Biochemist: An exposed strand edge needs hydrogen-bond partners, while the hydrophobic side chains nearby need cover from water. How does a minibinder supply both on the biotin carboxyl carrier protein of Staphylococcaceae acetyl-CoA carboxylase?

The target is: MNLEQVDSLIEKMERASLTEISYKDKDVDIKLKREITQAVTQAPQPVQTQAAPQQVQAPAKEVQPEDEGIVVRAPMVGTFYKAPSPEADAYVKVGDKVSSTSVVCILEAMKLFNEIQAEVSGEVTEILVDDGDMVEYNQPLFRLR

The starting binder is: GVYLFPDEDGPYLVLRAEEDDLEGILDVVEELYRIFGNEFLKDVARMVRRNIEIYKRYHPHHQ

Folding the sequences together gives this model.
Amino acid sequence: MNLEQVDSLIEKMERASLTEISYKDKDVDIKLKREITQAVTQAPQPVQTQAAPQQVQAPAKEVQPEDEGIVVRAPMVGTFYKAPSPEADAYVKVGDKVSSTSVVCILEAMKLFNEIQAEVSGEVTEILVDDGDMVEYNQPLFRLR
Amino acid sequence: GVYLFPDEDGPYLVLRAEEDDLEGILDVVEELYRIFGNEFLKDVARMVRRNIEIYKRYHPHHQ
């Protein structure tokens, strides 16, 4: 890898806002890191803030979920899409049976689309989110029985 | 950050980004392919390009 190639790669890293590239194959093992400048602000004061009286929540479990059966939960934050494209049919619909390896939706994060497997099996009884909804880690997406 | 790599056969690529710009990521992967010539990188580029197409279909930009 010559200097022109290194300069080109660094320029593209800067344009893409990349801070690290790690690439390895049988013949090559490289890591490129770009320092983030201006990071002189040290340390965040430990914001241990004020108080964190977090008591409480444990109780209020939504009282209804006992016959809800099994849920498929989001393994990551992202935007929910039920189909591989807006013109395609959904991966699953109410009444379909899925296995733990069945793809049930896509979660988009950072403009990358990840196919999500159910990781549980059962029959879909309800779809709890709609296309375009932002979901959080561990948020229920589908209810099964 | 999202990481794109198959590690079944050994080659892998990990990118860490502060902001997500799939077209910029594609440029980086294509440059890596020009530098190293590994077909794995060509496959990664194809996958990123497909992700850009899916993104445009879900977020139409009227173009």

Structural biologist: It pairs a strand with that edge and lays two helices against neighboring surfaces. Every structure here is predicted, and every outcome reflects a computed interface score rather than a measurement. The best design so far serves as the parent.

Biochemist: What do the binder substitutions I25M and N38R do?

Structural biologist: I25 grazes target A16 and L18, and loop residue N38 hydrogen-bonds to target Y23 and D25. The variant ranks level with the parent, which stays. M25 remains peripheral, while R38 forms salt bridges with target D25 and D27, perhaps an even trade of polar contacts.

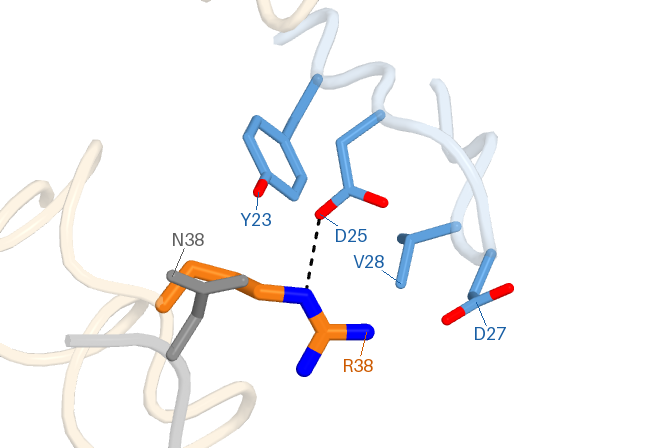
Binder N38R near target Y23, D25 and D27, with the old side chain gray, the new one orange and target residues blue. The close-ups each come from a single predicted structure, whose polar contacts are dashed; a bond that most other predictions lack is treated as absent in the text.

Biochemist: And Y3L, Y12E and N51S?

Structural biologist: Loop residue Y3 has no steady partner, Y12 packs and backbone-pairs with target K24, and N51, in the second helix, contacts target L112 and F113. This variant is superior by the score and becomes the parent. L3 reaches target M110 and L112, E12 keeps the pairing, and S51 preserves a hydrogen bond to the target's F113 backbone. Binder F5 and D20 also gain contacts. Added hydrophobic burial may help, but no substitution is isolated.

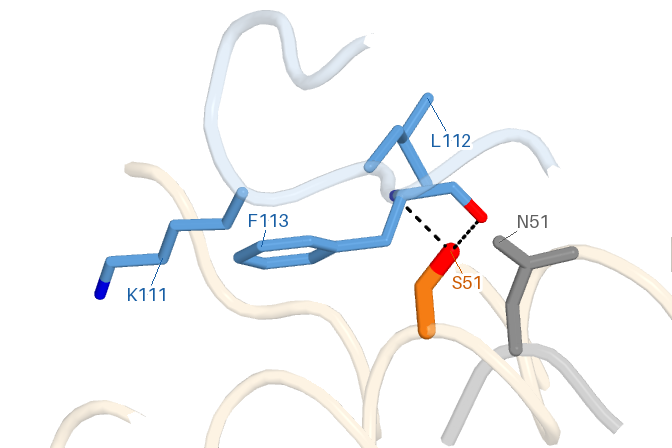
Binder N51S beside target K111, L112 and F113.

Biochemist: What about G24A, in the first helix?

Structural biologist: G24 only brushes target A16. Expected affinity is essentially unchanged, so glycine stays. The new methyl rests against that alanine, probably burying too little to matter.

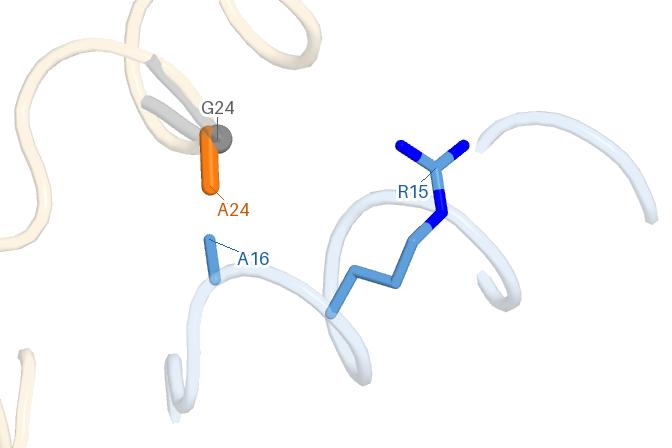
Binder G24A near target R15 and A16.

Biochemist: How do V14L and L22Q fare?

Structural biologist: V14 backbone-pairs with target S22, and L22 lies against target K111 and L112. The ranking hardly moves, and neither is kept. L14 retains the pairing, while Q22 hydrogen-bonds to the target's K111 backbone, possibly offsetting lost packing.

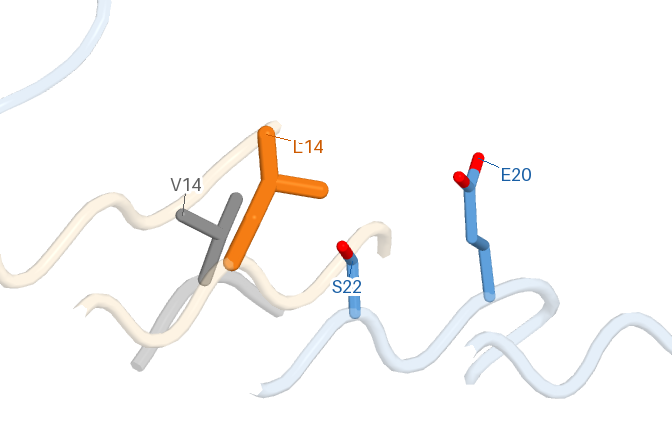
Binder V14L beside target E20 and S22.

Biochemist: What happens with D20V?

Structural biologist: This loop aspartate leans on target K111. The substitution is expected to enhance affinity and is carried forward. Valine contacts both M110 and K111 of the target, suggesting that covering methionine and lysine's hydrocarbon stem is worth more here than a negative charge.

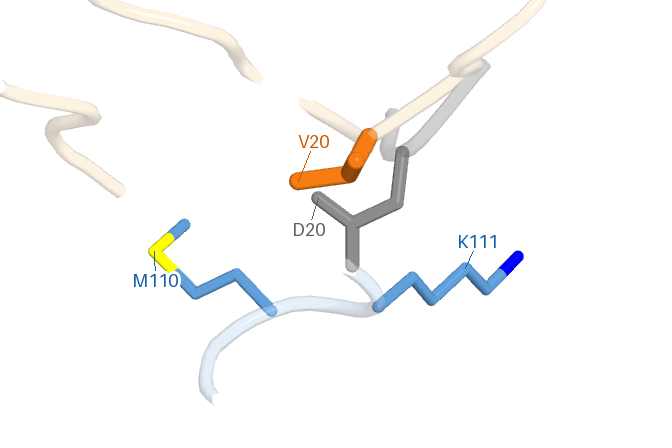
Binder D20V with target M110 and K111.

Biochemist: And I54M, in the second helix?

Structural biologist: I54 sits against target I106 and F113. The variant ranks higher and takes over as parent. Methionine keeps both contacts and adds target P84, plausibly through its longer, flexible reach. Binder M47, Y58 and H59 also pick up contacts with target N114, F113 and E108, respectively.

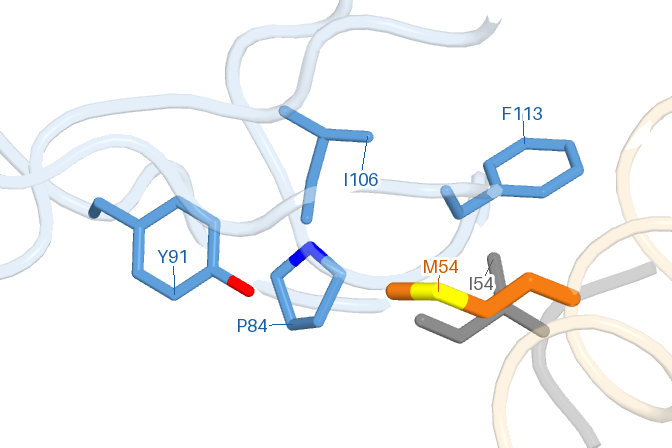
Binder I54M among target P84, I106 and F113.

Biochemist: What of E18D, L22F and S51A together?

Structural biologist: E18 backbone-pairs with target S17 and salt-bridges target R34, L22 meets target K111 and L112, and S51 bonds to the target's F113 backbone. This is expected to be a far weaker binder and is dropped. D18 and F22 scarcely reach the target, A51 loses the hydrogen bond, and binder V20 releases target K111. A shorter acid, a bulky ring and a missing hydroxyl could each contribute.

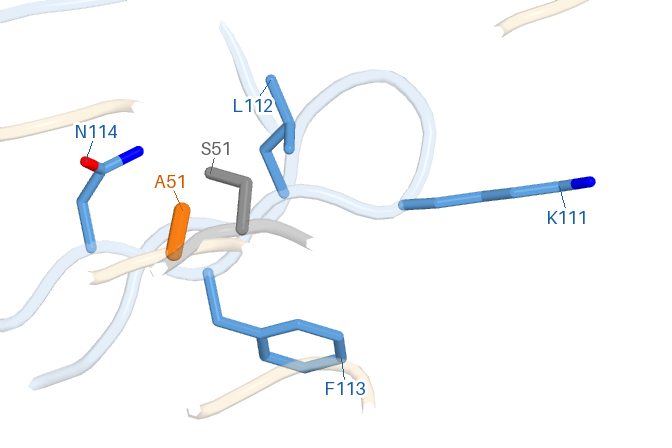
Binder S51A near target L112, F113 and N114.

Biochemist: How does E31H compare?

Structural biologist: E31, in the first helix, hydrogen-bonds to target S8 and touches target L9 and K12. The two designs rank about equally, so glutamate remains. Histidine bonds to the target's Q5 backbone instead, and binder D27 gains a salt bridge to target K12, which may compensate.

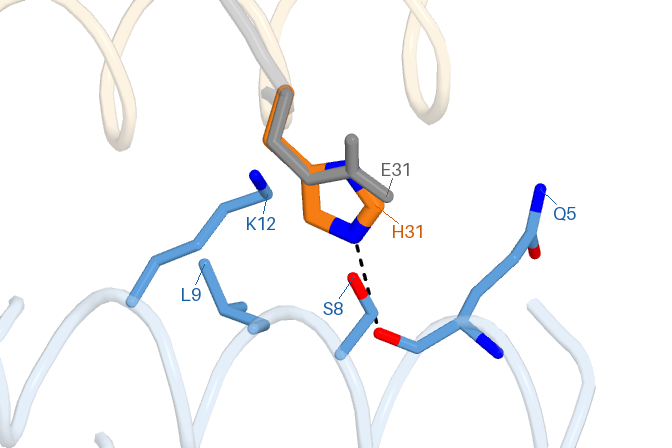
Binder E31H with target Q5, S8, L9 and K12.

Biochemist: And E12R, E31L and R50M?

Structural biologist: E12 pairs with target K24, E31 bonds to target S8, and R50 salt-bridges target E115. No real change in affinity is expected, and the parent stands. R12 keeps the backbone pairing, L31 covers target S8, L9 and K12, and M50 meets target F113 and E115. Packing may balance the lost polar bonds.

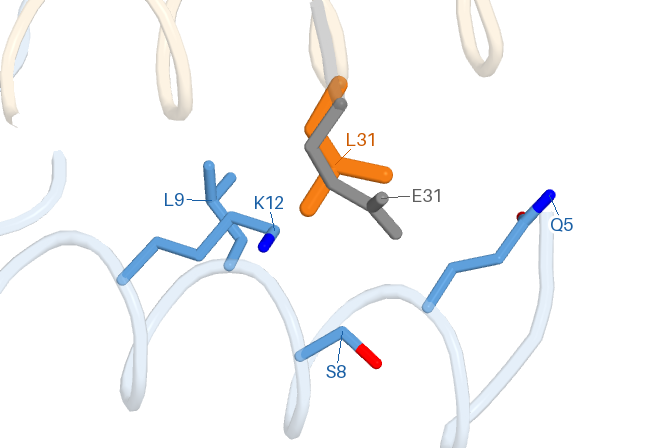
Binder E31L facing target S8, L9 and K12.

Biochemist: What does reversing a charge with R57E do?

Structural biologist: R57, late in the second helix, touches target S85. The score is about the same, and arginine stays. Glutamate makes the same contact, so charge seems unimportant here.

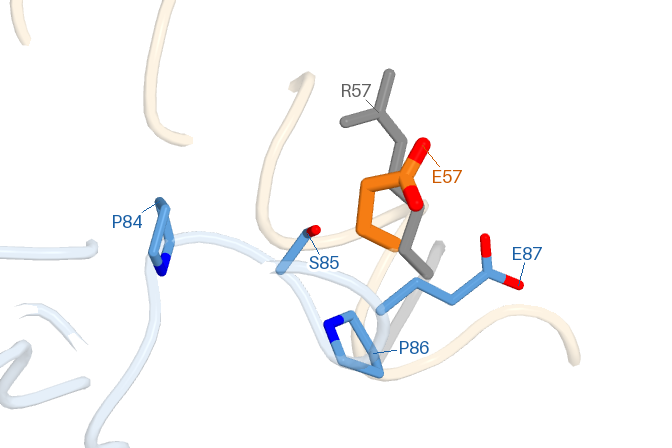
Binder R57E near target S85, P86 and E87.

Biochemist: And adding a hydroxyl with F36Y?

Structural biologist: F36 nestles among target M1, Y23, V28 and I30. The variant ranks alongside the parent and is not adopted. Tyrosine keeps all but the M1 contact, so the shared ring probably does the work.

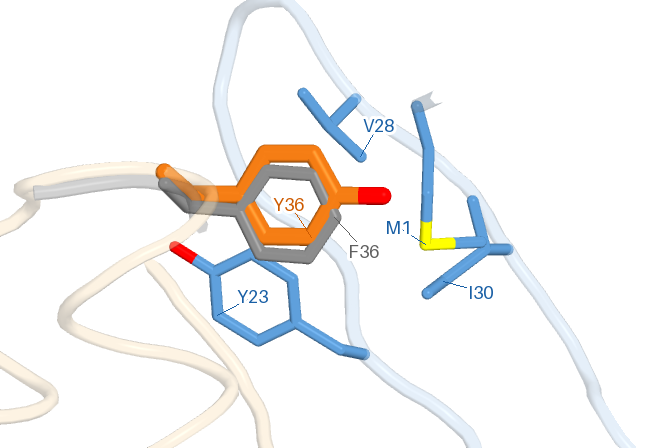
Binder F36Y among target M1, Y23, V28 and I30.

Biochemist: What follows from F5L with Y55G?

Structural biologist: F5 covers target L112, and Y55 lies on target K111 and F113. The pair is expected to reduce affinity and is discarded. L5 has no steady contact, and G55 only skims target F113. Lost aromatic packing is a likely cause, though glycine may also loosen the helix.

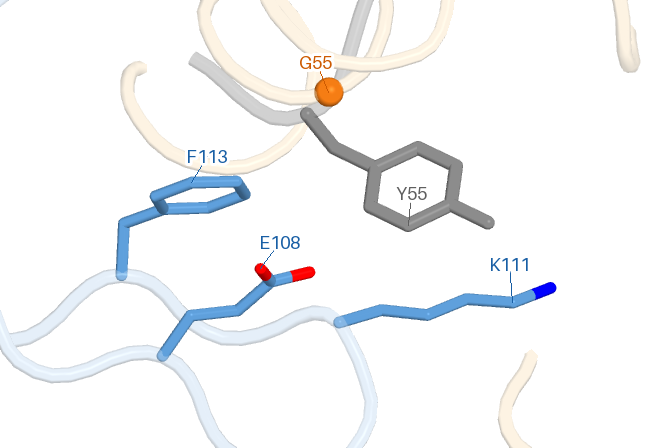
Binder Y55G near target E108, K111 and F113.

Biochemist: How about E19V?

Structural biologist: This loop glutamate makes glancing contact with target A16 and S17. The ranking holds steady, as does the parent. Valine is equally peripheral and presumably finds little to bury.

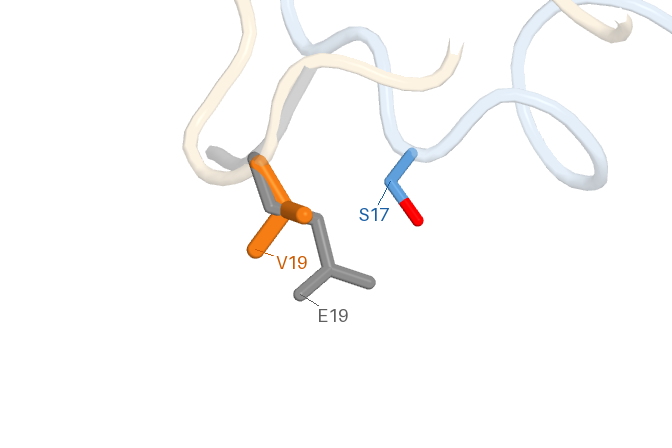
Binder E19V beside target S17.

Biochemist: And A17P with M47E?

Structural biologist: A17, ending the strand, lightly touches target S17 and L18, while M47 rests on target N114. The variant is expected to be a stronger binder, and both substitutions are kept. P17 packs against target L18, E47 has no steady partner, and binder R50 trades its salt bridge for a hydrogen bond to the target's F113 backbone. Proline may stiffen the strand's end, but the credit cannot be divided.

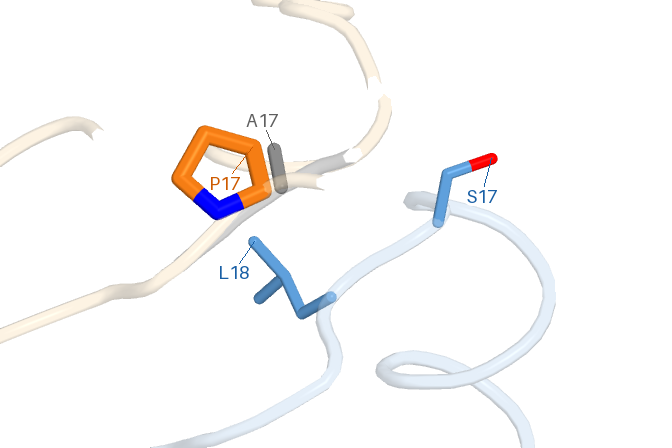
Binder A17P with target S17 and L18.

Biochemist: What about E12R, L13F and S51V?

Structural biologist: E12 pairs with target K24, L13 contacts target Y23, and S51 bonds to the target's F113 backbone. The variant is far inferior by the score and is set aside. It cannot be placed reliably on the target, so contacts offer no explanation. Since E12R is tolerated in another combination, I suspect crowding at 13 or the lost hydroxyl at 51.

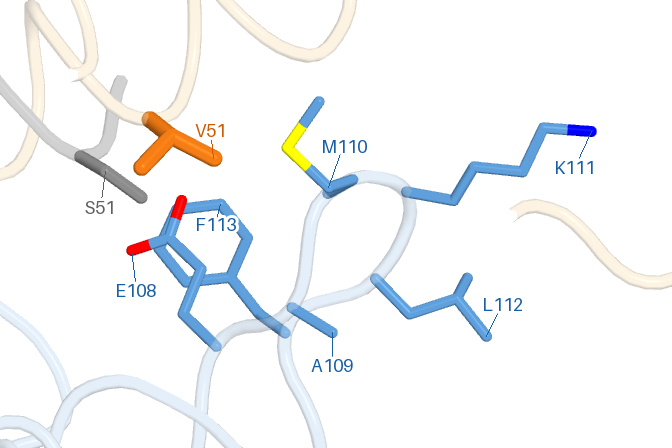
Binder S51V with target K111, L112 and F113.

Biochemist: And E12F, L13R and E31D?

Structural biologist: The parent's residues meet target K24, Y23 and S8, respectively. This variant ranks far lower and is not kept. F12 and R13 lose steady contact, and binder V14 and L15 lose strand contacts too, although D31 salt-bridges target K12 and binder G1 pairs with target S17 and T19. A charge at hydrophobic position 13 may dislodge the strand, but its effect is not isolated.

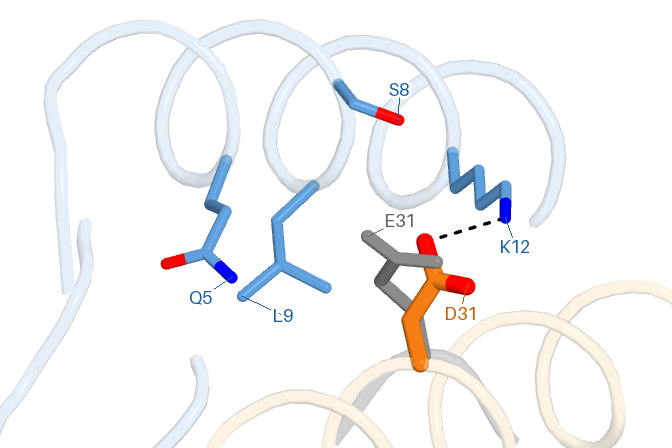
Binder E31D near target S8, L9 and K12.

Biochemist: Which design is best overall?

Structural biologist: The one carrying Y3L, Y12E, A17P, D20V, M47E, N51S and I54M. It ranks far higher than the start, with a confidently predicted interface.

Its sequence is: GVLLFPDEDGPELVLRPEEVDLEGILDVVEELYRIFGNEFLKDVAREVRRSIEMYKRYHPHHQ

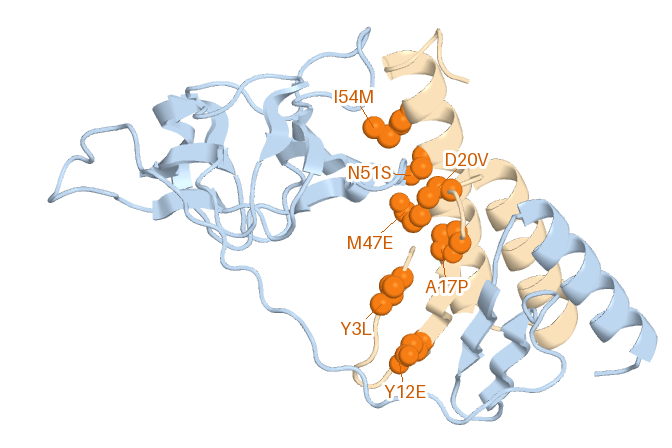
The final complex, with the target pale blue, the binder pale orange and side chains that differ from the start as orange spheres.

Biochemist: So what does this target want from a binder?

Structural biologist: The predictions favor backbone pairing between binder residues 12 to 18 and the target edge from S17 to K24, with nonpolar L13, L15 and P17 covering target Y23, I21 and L18. Binder R16 and E18 add salt bridges to target E20 and R34, and a ring at binder 36 fits against target Y23, V28 and I30.

Around target M110 to F113, they favor hydrophobic cover from binder V20 and M54, aromatics at 55 and 58, and a small hydrogen-bonding side chain at 51. Binder positions 19, 24 and 57 look tolerant, and 31 accepts histidine or leucine. They lean against bulk or charge at 13, a shorter acid at 18, a nonpolar residue at 51, and removing the rings at 5 and 55, though each of those warnings rests on combined substitutions.